Mutating a minibinder against a Pedobacter GntR family regulatory protein

The site on this regulatory GntR family protein from Pedobacter posed a problem of mixed chemistry. Isoleucine, proline, alanine and tyrosine offered nonpolar surface, but aspartate, lysines and exposed backbone lay close by. A binder had to cover the oily parts without leaving the polar groups cut off from both water and hydrogen-bond partners.

Target sequence: MNNLDNEIESKREPELPIYRKLALSLATDIKAGMYKIGALIPSIGESSKLHGLSIPTIAAAYDLLKKHGIIGLNVSNRYAVKSKNLERFLAEELKMTRQARSQSK

Starting 70-residue minibinder: MDNRVRNFVYDIIGEGYAEIGDEELSREEFEEMTRRMKRRLIRKARESGRFTDQQIEEMVALLDEIMAQQ

The two are predicted to dock like this:
């Protein structure tokens, strides 16, 4: 098959839901050293104000990070960094990106 | 409100929102999702044995308030 006529291509990656973008951003900040292991991150209410995003959107982002073991509730019931090991999380995001591109046919 | 109570509500909401991903919901579908979240909230809070009936009532009220703002 000759693809010479397929120069009309989008160079932009498929858009992730807002909550996944936020989760990725926070995970990136953790990996870059903005938060050390055990450090408190903003509460869901504080993050809602900081980002201008709804409580449910922040809650979904925090749920995603918690399920990957990146953050969790400490003994004071505050969210804190649990792990800087992001390989599993990044692999899942790559998988989602590949699925989106495959389905765009 | 106790942080444990608030965080329990937030966990239920986050799980529910993650399940819809990027789906667009009609008003009726959104209301159904909210009802499912409320039933799940009450069931899990009771099963945990960690909360009083008054605290569960506070959870339901908070869930309703948050979802009404959407």
């Amino acid at each position: 098959m000759n693809n010479l006529d397929n120069e009309i291509e989008s160079k932009r990656e498929p858009e992730l839901p807002i909550y996944r973008k936020l989760a990725l951003s926070l995970a990136t900040d953790i990996k870059a050293g903005m938060y050390k292991i055990g450090a408190l991150i903003p509460s869901i209410g504080e993050s809602s104000k900081l980002h201008g995003l709804s409580i449910p959107t922040i809650a979904a982002a925090y749920d995603l990070l918690k399920k990957h073991g990146i953050i969790g509730l400490n003994v004071s019931n505050r969210y804190a960094v649990k792990s800087k090991n992001l390989e599993r999380f990044l692999a899942e995001e790559l998988k989602m990106t590949r699925q989106a591109r495959s389905q765009s046919k | 409100m106790d942080n444990r109570v608030r965080n329990f509500v937030y966990d239920i909401i986050g799980e529910g929102y993650a399940e819809i991903g990027d789906e667009e919901l009609s008003r009726e579908e959104f209301e159904e999702m909210t009802r499912r979240m409320k039933r799940r909230l009450i069931r899990k809070a009771r099963e945990s044995g960690r909360f009083t009936d008054q605290q569960i009532e506070e959870m339901v009220a908070l869930l309703d308030e948050i979802m009404a703002q959407q």

All structures were predicted, and every change in binding was a computational model's judgment of them, not a measurement.

At the start, the binder met the target through helix 1, the loop after it, and the end of helix 3 with its short tail. Each candidate was made from the best design so far, called the reference, and compared with it.

The first candidate carried R4P, in helix 1, where the arginine had only grazed target N77. It was predicted to bind far worse than the reference, and the model could not place it reliably on the target. Proline lacks a backbone amide hydrogen and restricts the chain, so it may have distorted the start of the helix.

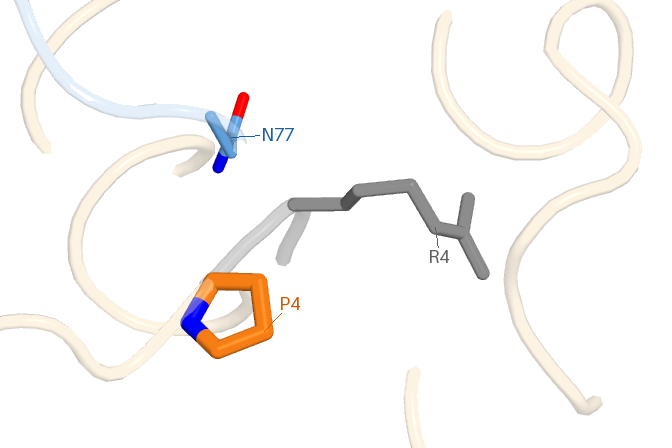
Close-up of R4P near target N77, with the old side chain in gray, the new one in orange and the target in blue. Only one of the repeated predictions is pictured each time, with dashes for its possible hydrogen bonds; the text counts only contacts that most of the models share.

E15Y replaced a helix 1 glutamate that sat near the like charge of target D63. Predicted affinity fell, and the binding geometry became uncertain. Any relief from charge repulsion was perhaps outweighed by the difficulty of fitting a large aromatic ring there.

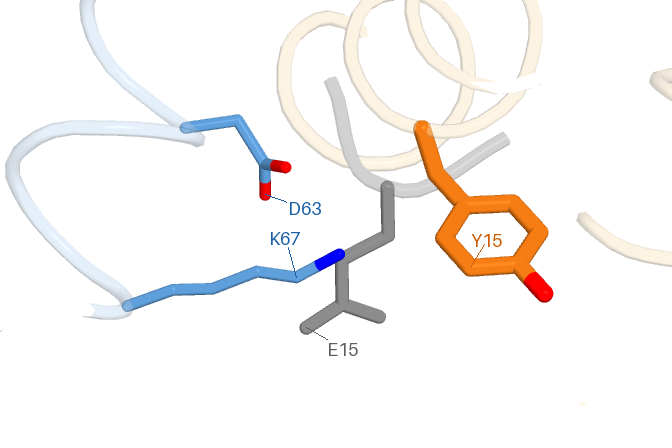
Binder mutation E15Y with target D63 and K67.

N3R and A18F were made together in helix 1. N3 had lightly brushed target S76 and N77, while A18 had rested against target Y19. The candidate scored below the reference and gave no dependable complex. Phenylalanine may have crowded a space suited to a methyl group, but its effect could not be separated from that of the arginine.

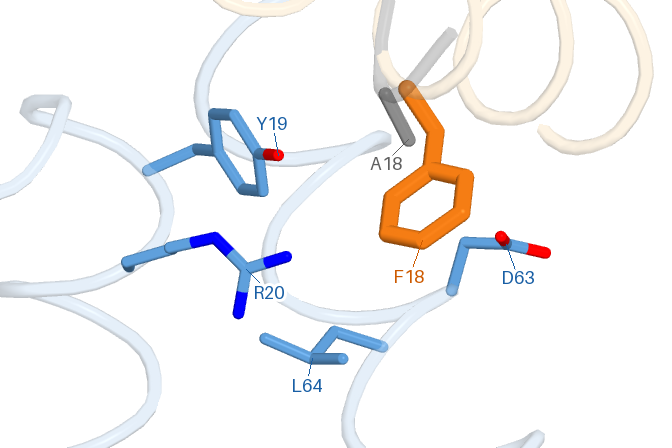
Binder mutation A18F with target Y19, R20, D63 and L64.

M67I in helix 3 was paired with Q70S in the tail. Both original residues faced target P56, the methionine marginally and the glutamine more closely. The pair was predicted to weaken binding, and no clear docking arrangement emerged. Serine may have been too short to reach the proline, or the beta-branched isoleucine may have suited the helix less well.

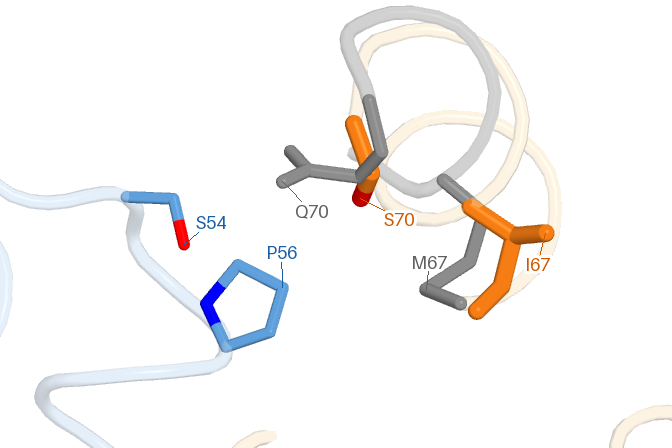
Binder mutations Q70S and M67I with target S54 and P56.

L62F changed a helix 3 leucine that had no consistent contact with the target. Predicted affinity rose sharply, and this candidate became the reference. F62 made no lasting target contact either, but binder E15 gained a salt bridge to target K67, and binder D22 now lay against target I18 and hydrogen-bonded to its backbone. The larger ring probably acted indirectly, adjusting the binder's own packing and with it the presentation of helix 1 and the loop.

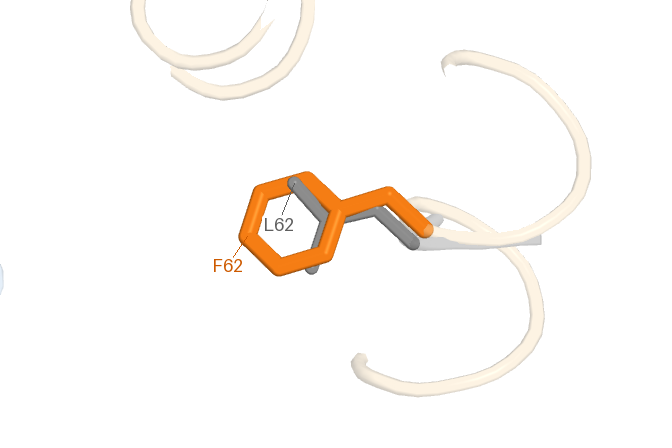
Binder mutation L62F, with no target residue near enough to be drawn.

With F62 carried forward, the next candidate combined Y17I in helix 1 and I66M in helix 3. Y17 had leaned on target P56, and I66 on target I55 and P56. It scored far below the reference, with no trustworthy placement. Both replacements were hydrophobic, which suggested that side-chain shape mattered around the proline, although neither was tested alone.

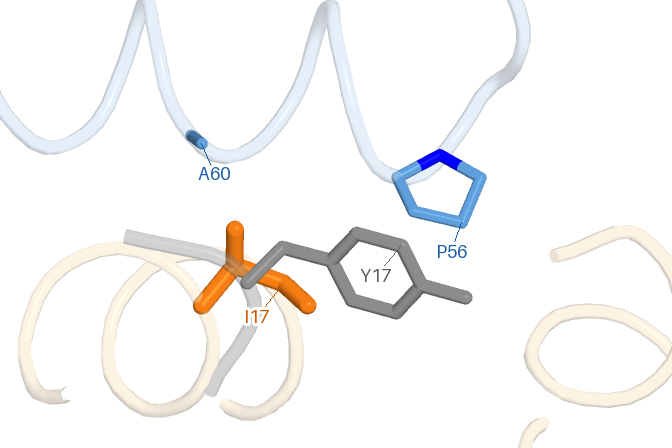
Binder mutation Y17I with target P56 and A60.

Y10F and A18V both lay in helix 1. Y10 had covered target I44 and I55, and A18 had met target Y19 through nonpolar contact and a backbone hydrogen bond. Predicted affinity decreased. F10 kept both isoleucine partners, whereas V18 moved from target Y19 to A60 and D63, and binder D22 lost its hold on target I18. This was consistent with valine displacing the end of the helix, though the missing tyrosine hydroxyl could also have contributed.

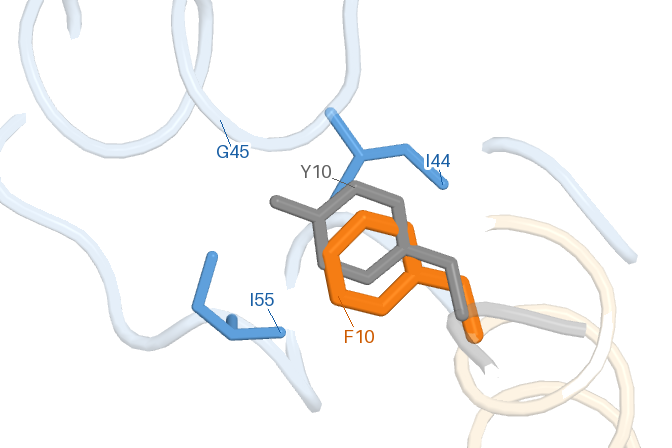
Binder mutation Y10F with target I44, G45 and I55.

Y10R came with the loop mutation D22Y. Y10 had sat against target I44 and I55, while D22 had touched target P17 and I18 and hydrogen-bonded to the latter's backbone. The candidate was predicted to bind much worse, and its position on the target was unresolved. A charge facing two isoleucines was a plausible liability, as was the added bulk in the loop.

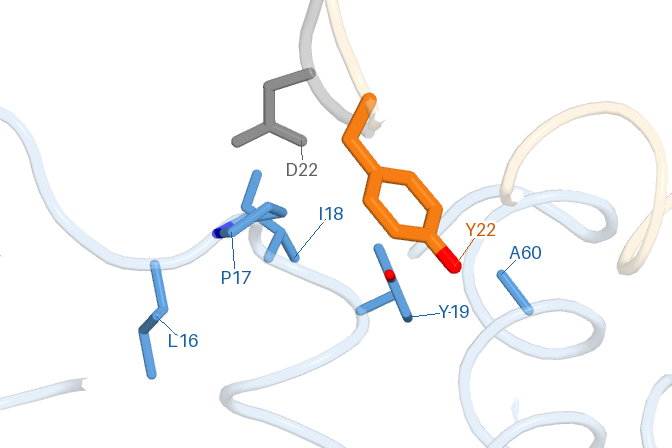
Binder mutation D22Y, with the variant overlaid on the earlier design's pose, beside target L16, P17, I18, Y19 and A60.

D11N exchanged an acid for its amide in helix 1, where D11 had formed a salt bridge with target K66 and a hydrogen bond with target Y79. Predicted affinity fell steeply. N11 still hydrogen-bonded to both, but the ion pair was gone, as was the one between binder E15 and target K67. Since the two side chains are nearly the same size, the negative charge appeared to be what mattered.

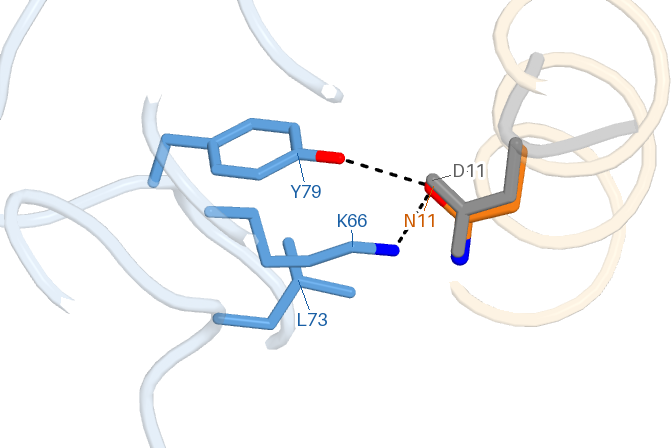
Binder mutation D11N with target K66, L73 and Y79.

Y10L and D11L put leucines in place of the ring beside target I44 and I55 and the acid that engaged target K66 and Y79. Together they were predicted to weaken binding greatly, and the model did not settle on a complex. Losing the charge at position 11 was a likely cause, given D11N, so the result said little about leucine at position 10.

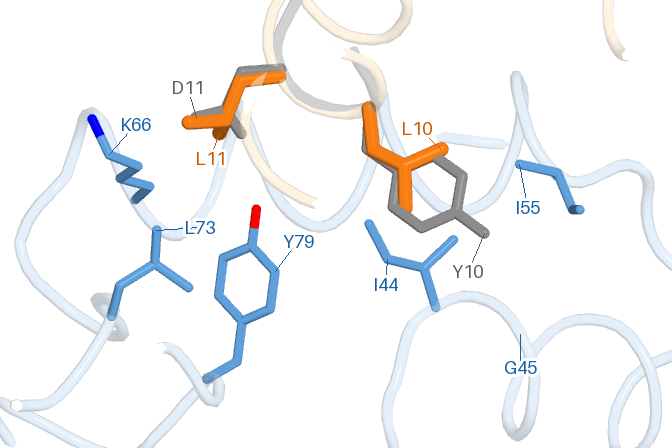
Binder mutations Y10L and D11L with target I44, G45, I55, K66, L73 and Y79.

D22Y was then made alone, replacing the loop aspartate that lay along target P17 and I18. It scored far below the reference. Y22 found no stable partner on the target, suggesting that the ring could not be accommodated where the aspartate had been. This mutation could therefore have accounted for the earlier loss in combination with Y10R.

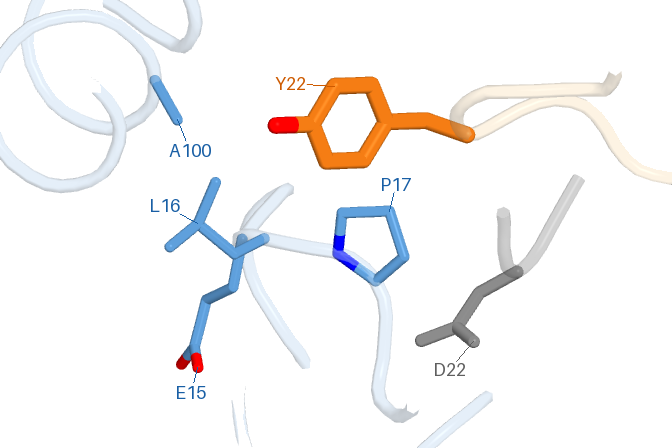
Binder mutation D22Y, with the old binder overlaid on the new pose, beside target E15, L16, P17 and A100.

D22G removed the same side chain from beside target P17 and I18, and E57A changed a helix 3 residue with no regular target contact. Predicted affinity was essentially unchanged, and neither mutation was kept. G22 only skimmed target Y19, while binder Y17 gained contact with target T57 and A60. Those gains may have offset the loss, so the aspartate seemed dispensable in this combination, and tyrosine's problem was more likely its bulk.

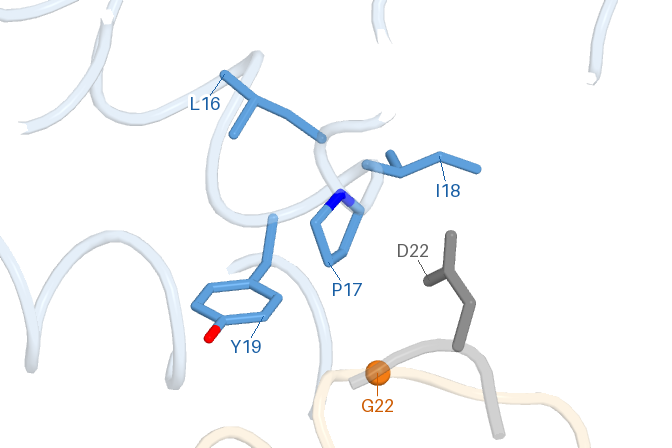
Binder mutation D22G with target L16, P17, I18 and Y19.

N3H was combined with A18F in helix 1. N3 had been at the fringe of target S76 and N77, and A18 had nestled against target Y19 with a backbone hydrogen bond. Predicted affinity decreased greatly, leaving no reliable view of the new contacts. Every candidate that enlarged A18 had now scored lower, which pointed to limited room, although each carried a second mutation.

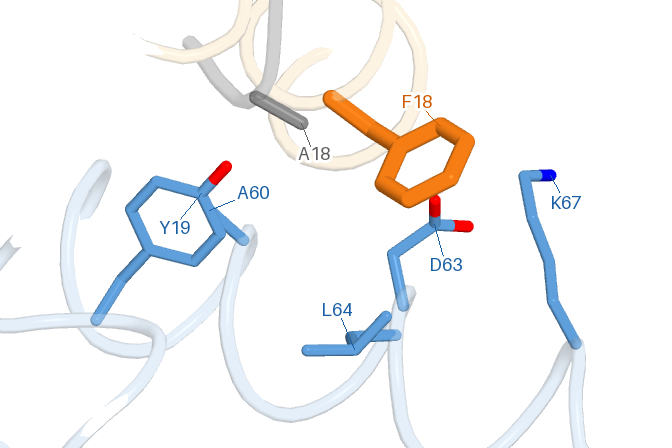
Binder mutation A18F with target Y19, A60, D63, L64 and K67.

N7F in helix 1 was accompanied by G21A in the loop. N7 had contacted target L73 and hydrogen-bonded to the backbone of target N77, while G21 had made glancing contact with target P17 and Y19. The candidate was predicted to bind far worse and could not be positioned with confidence. Phenylalanine could not supply the asparagine's hydrogen bond, and alanine may have restricted a turn that glycine allowed.

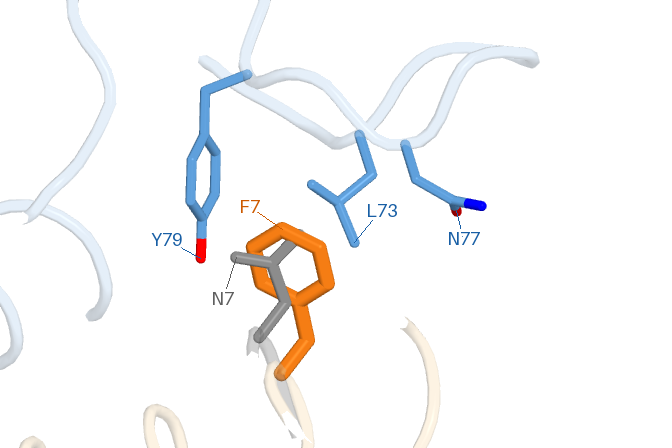
Binder mutation N7F with target L73, N77 and Y79.

I66F altered the helix 3 isoleucine that fitted against target I55 and P56. It was predicted to weaken binding severely, and no well-defined complex resulted. The rigid, larger ring probably did not fit the space that the compact isoleucine had occupied.

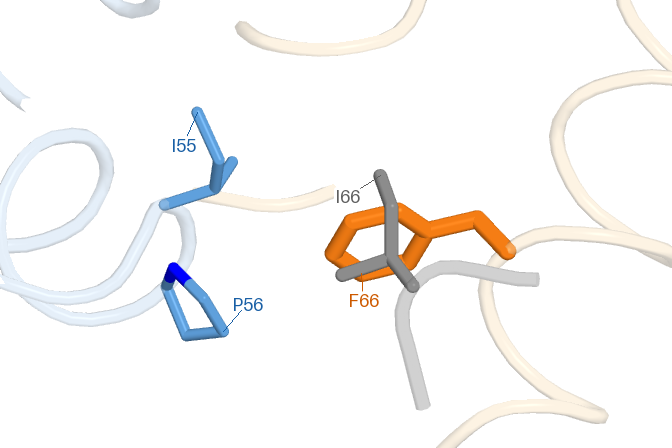
Binder mutation I66F with target I55 and P56.

Q70W put tryptophan at the binder's C terminus, where glutamine had rested on target P56. Predicted affinity fell a long way, and the binding mode was left in doubt. Aromatic rings often stack well on proline, but this one may have crowded a spot already surrounded by binder I13, Y17 and I66.

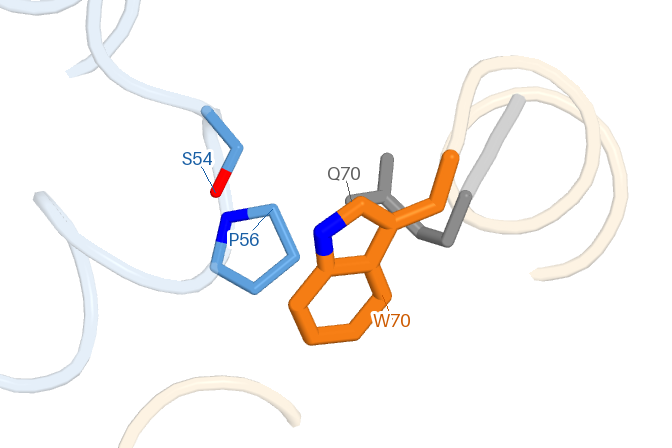
Binder mutation Q70W with target S54 and P56.

I13L changed a helix 1 residue touching target P56, and D64E changed a helix 3 residue with no persistent target contact. The candidate scored above the reference and replaced it. L13 still met the proline and E64 stayed off the interface, so the contacts did not explain the gain. Both new residues generally favor helices more than those they replaced, and either may have steadied the fold.

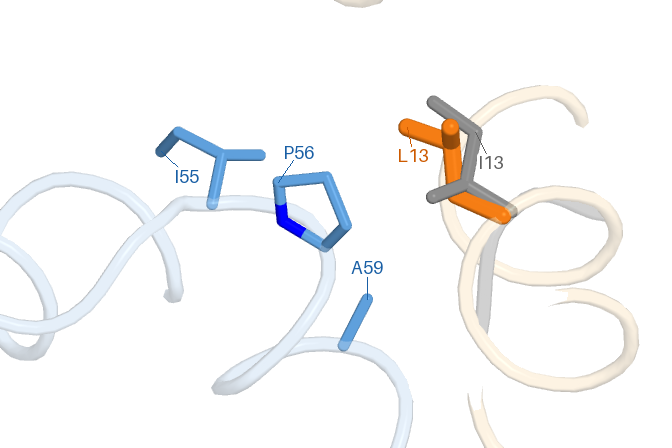
Binder mutation I13L with target I55, P56 and A59.

E15P and G16E were made in helix 1 of the reference that now held L13, F62 and E64. E15 had bridged to target K67 while lying near the negative target D63, and G16 had lacked a consistent partner. The pair was predicted to strengthen binding, and both were kept. P15 lay against target D63, giving up the salt bridge but ending the repulsion, while E16 made no sustained target contact. Compact proline may have fitted where tyrosine had not, or replacing glycine may have supported the helix; the two effects were not separated.

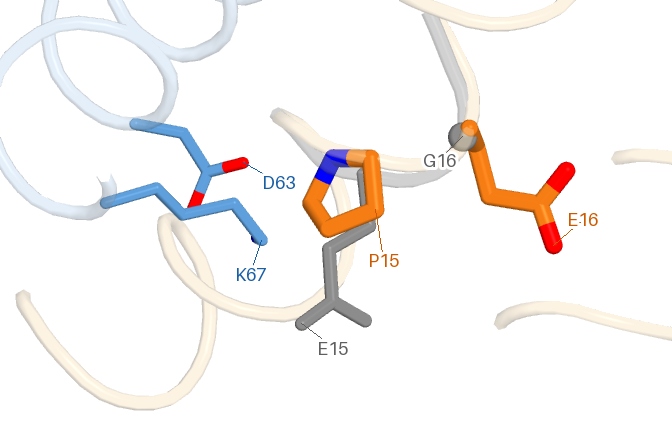
Binder mutations E15P and G16E with target D63 and K67.

The best design overall carried I13L, E15P, G16E, L62F and D64E. It was predicted to bind far better than the starting design, and its interface was modelled with confidence.

Final sequence: MDNRVRNFVYDILGPEYAEIGDEELSREEFEEMTRRMKRRLIRKARESGRFTDQQIEEMVAFLEEIMAQQ

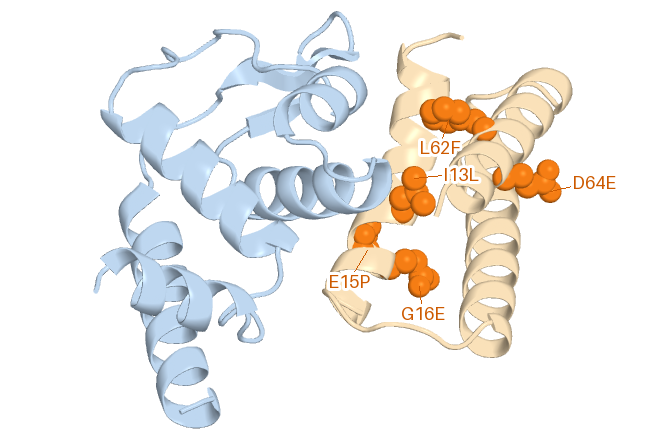
The whole final complex, with the target in pale blue, the binder in pale orange and the side chains that differ from the start as orange spheres.

The predictions favored a binder whose first helix matched both kinds of chemistry at the site. The clearest polar preference was a negative charge at binder position 11, facing target K66, where even a neutral amide was a poor substitute. The best design also kept N7, hydrogen-bonded to the backbone of target N77, and Y10 across target I44 and I55, although those positions were changed only in pairs. Around target P56, the predictions favored aliphatic residues at binder positions 13 and 66, with tyrosine retained at 17 and glutamine at 70.

Toward the loop, they favored compact side chains: proline at binder position 15 beside target D63, together with glutamate at 16; alanine at 18 against target Y19; and aspartate at 22 by target P17 and I18, with glycine tolerated in one pairing. The changes to avoid were proline at position 4, loss of the charge at 11, and new aromatic bulk at the interface. That bulk lowered predicted affinity on its own at 15, 22, 66 and 70, and in paired mutations at 7 and 18. The added ring that the predictions did favor was F62, which had no consistent target contact and probably supported the binding face from within the binder.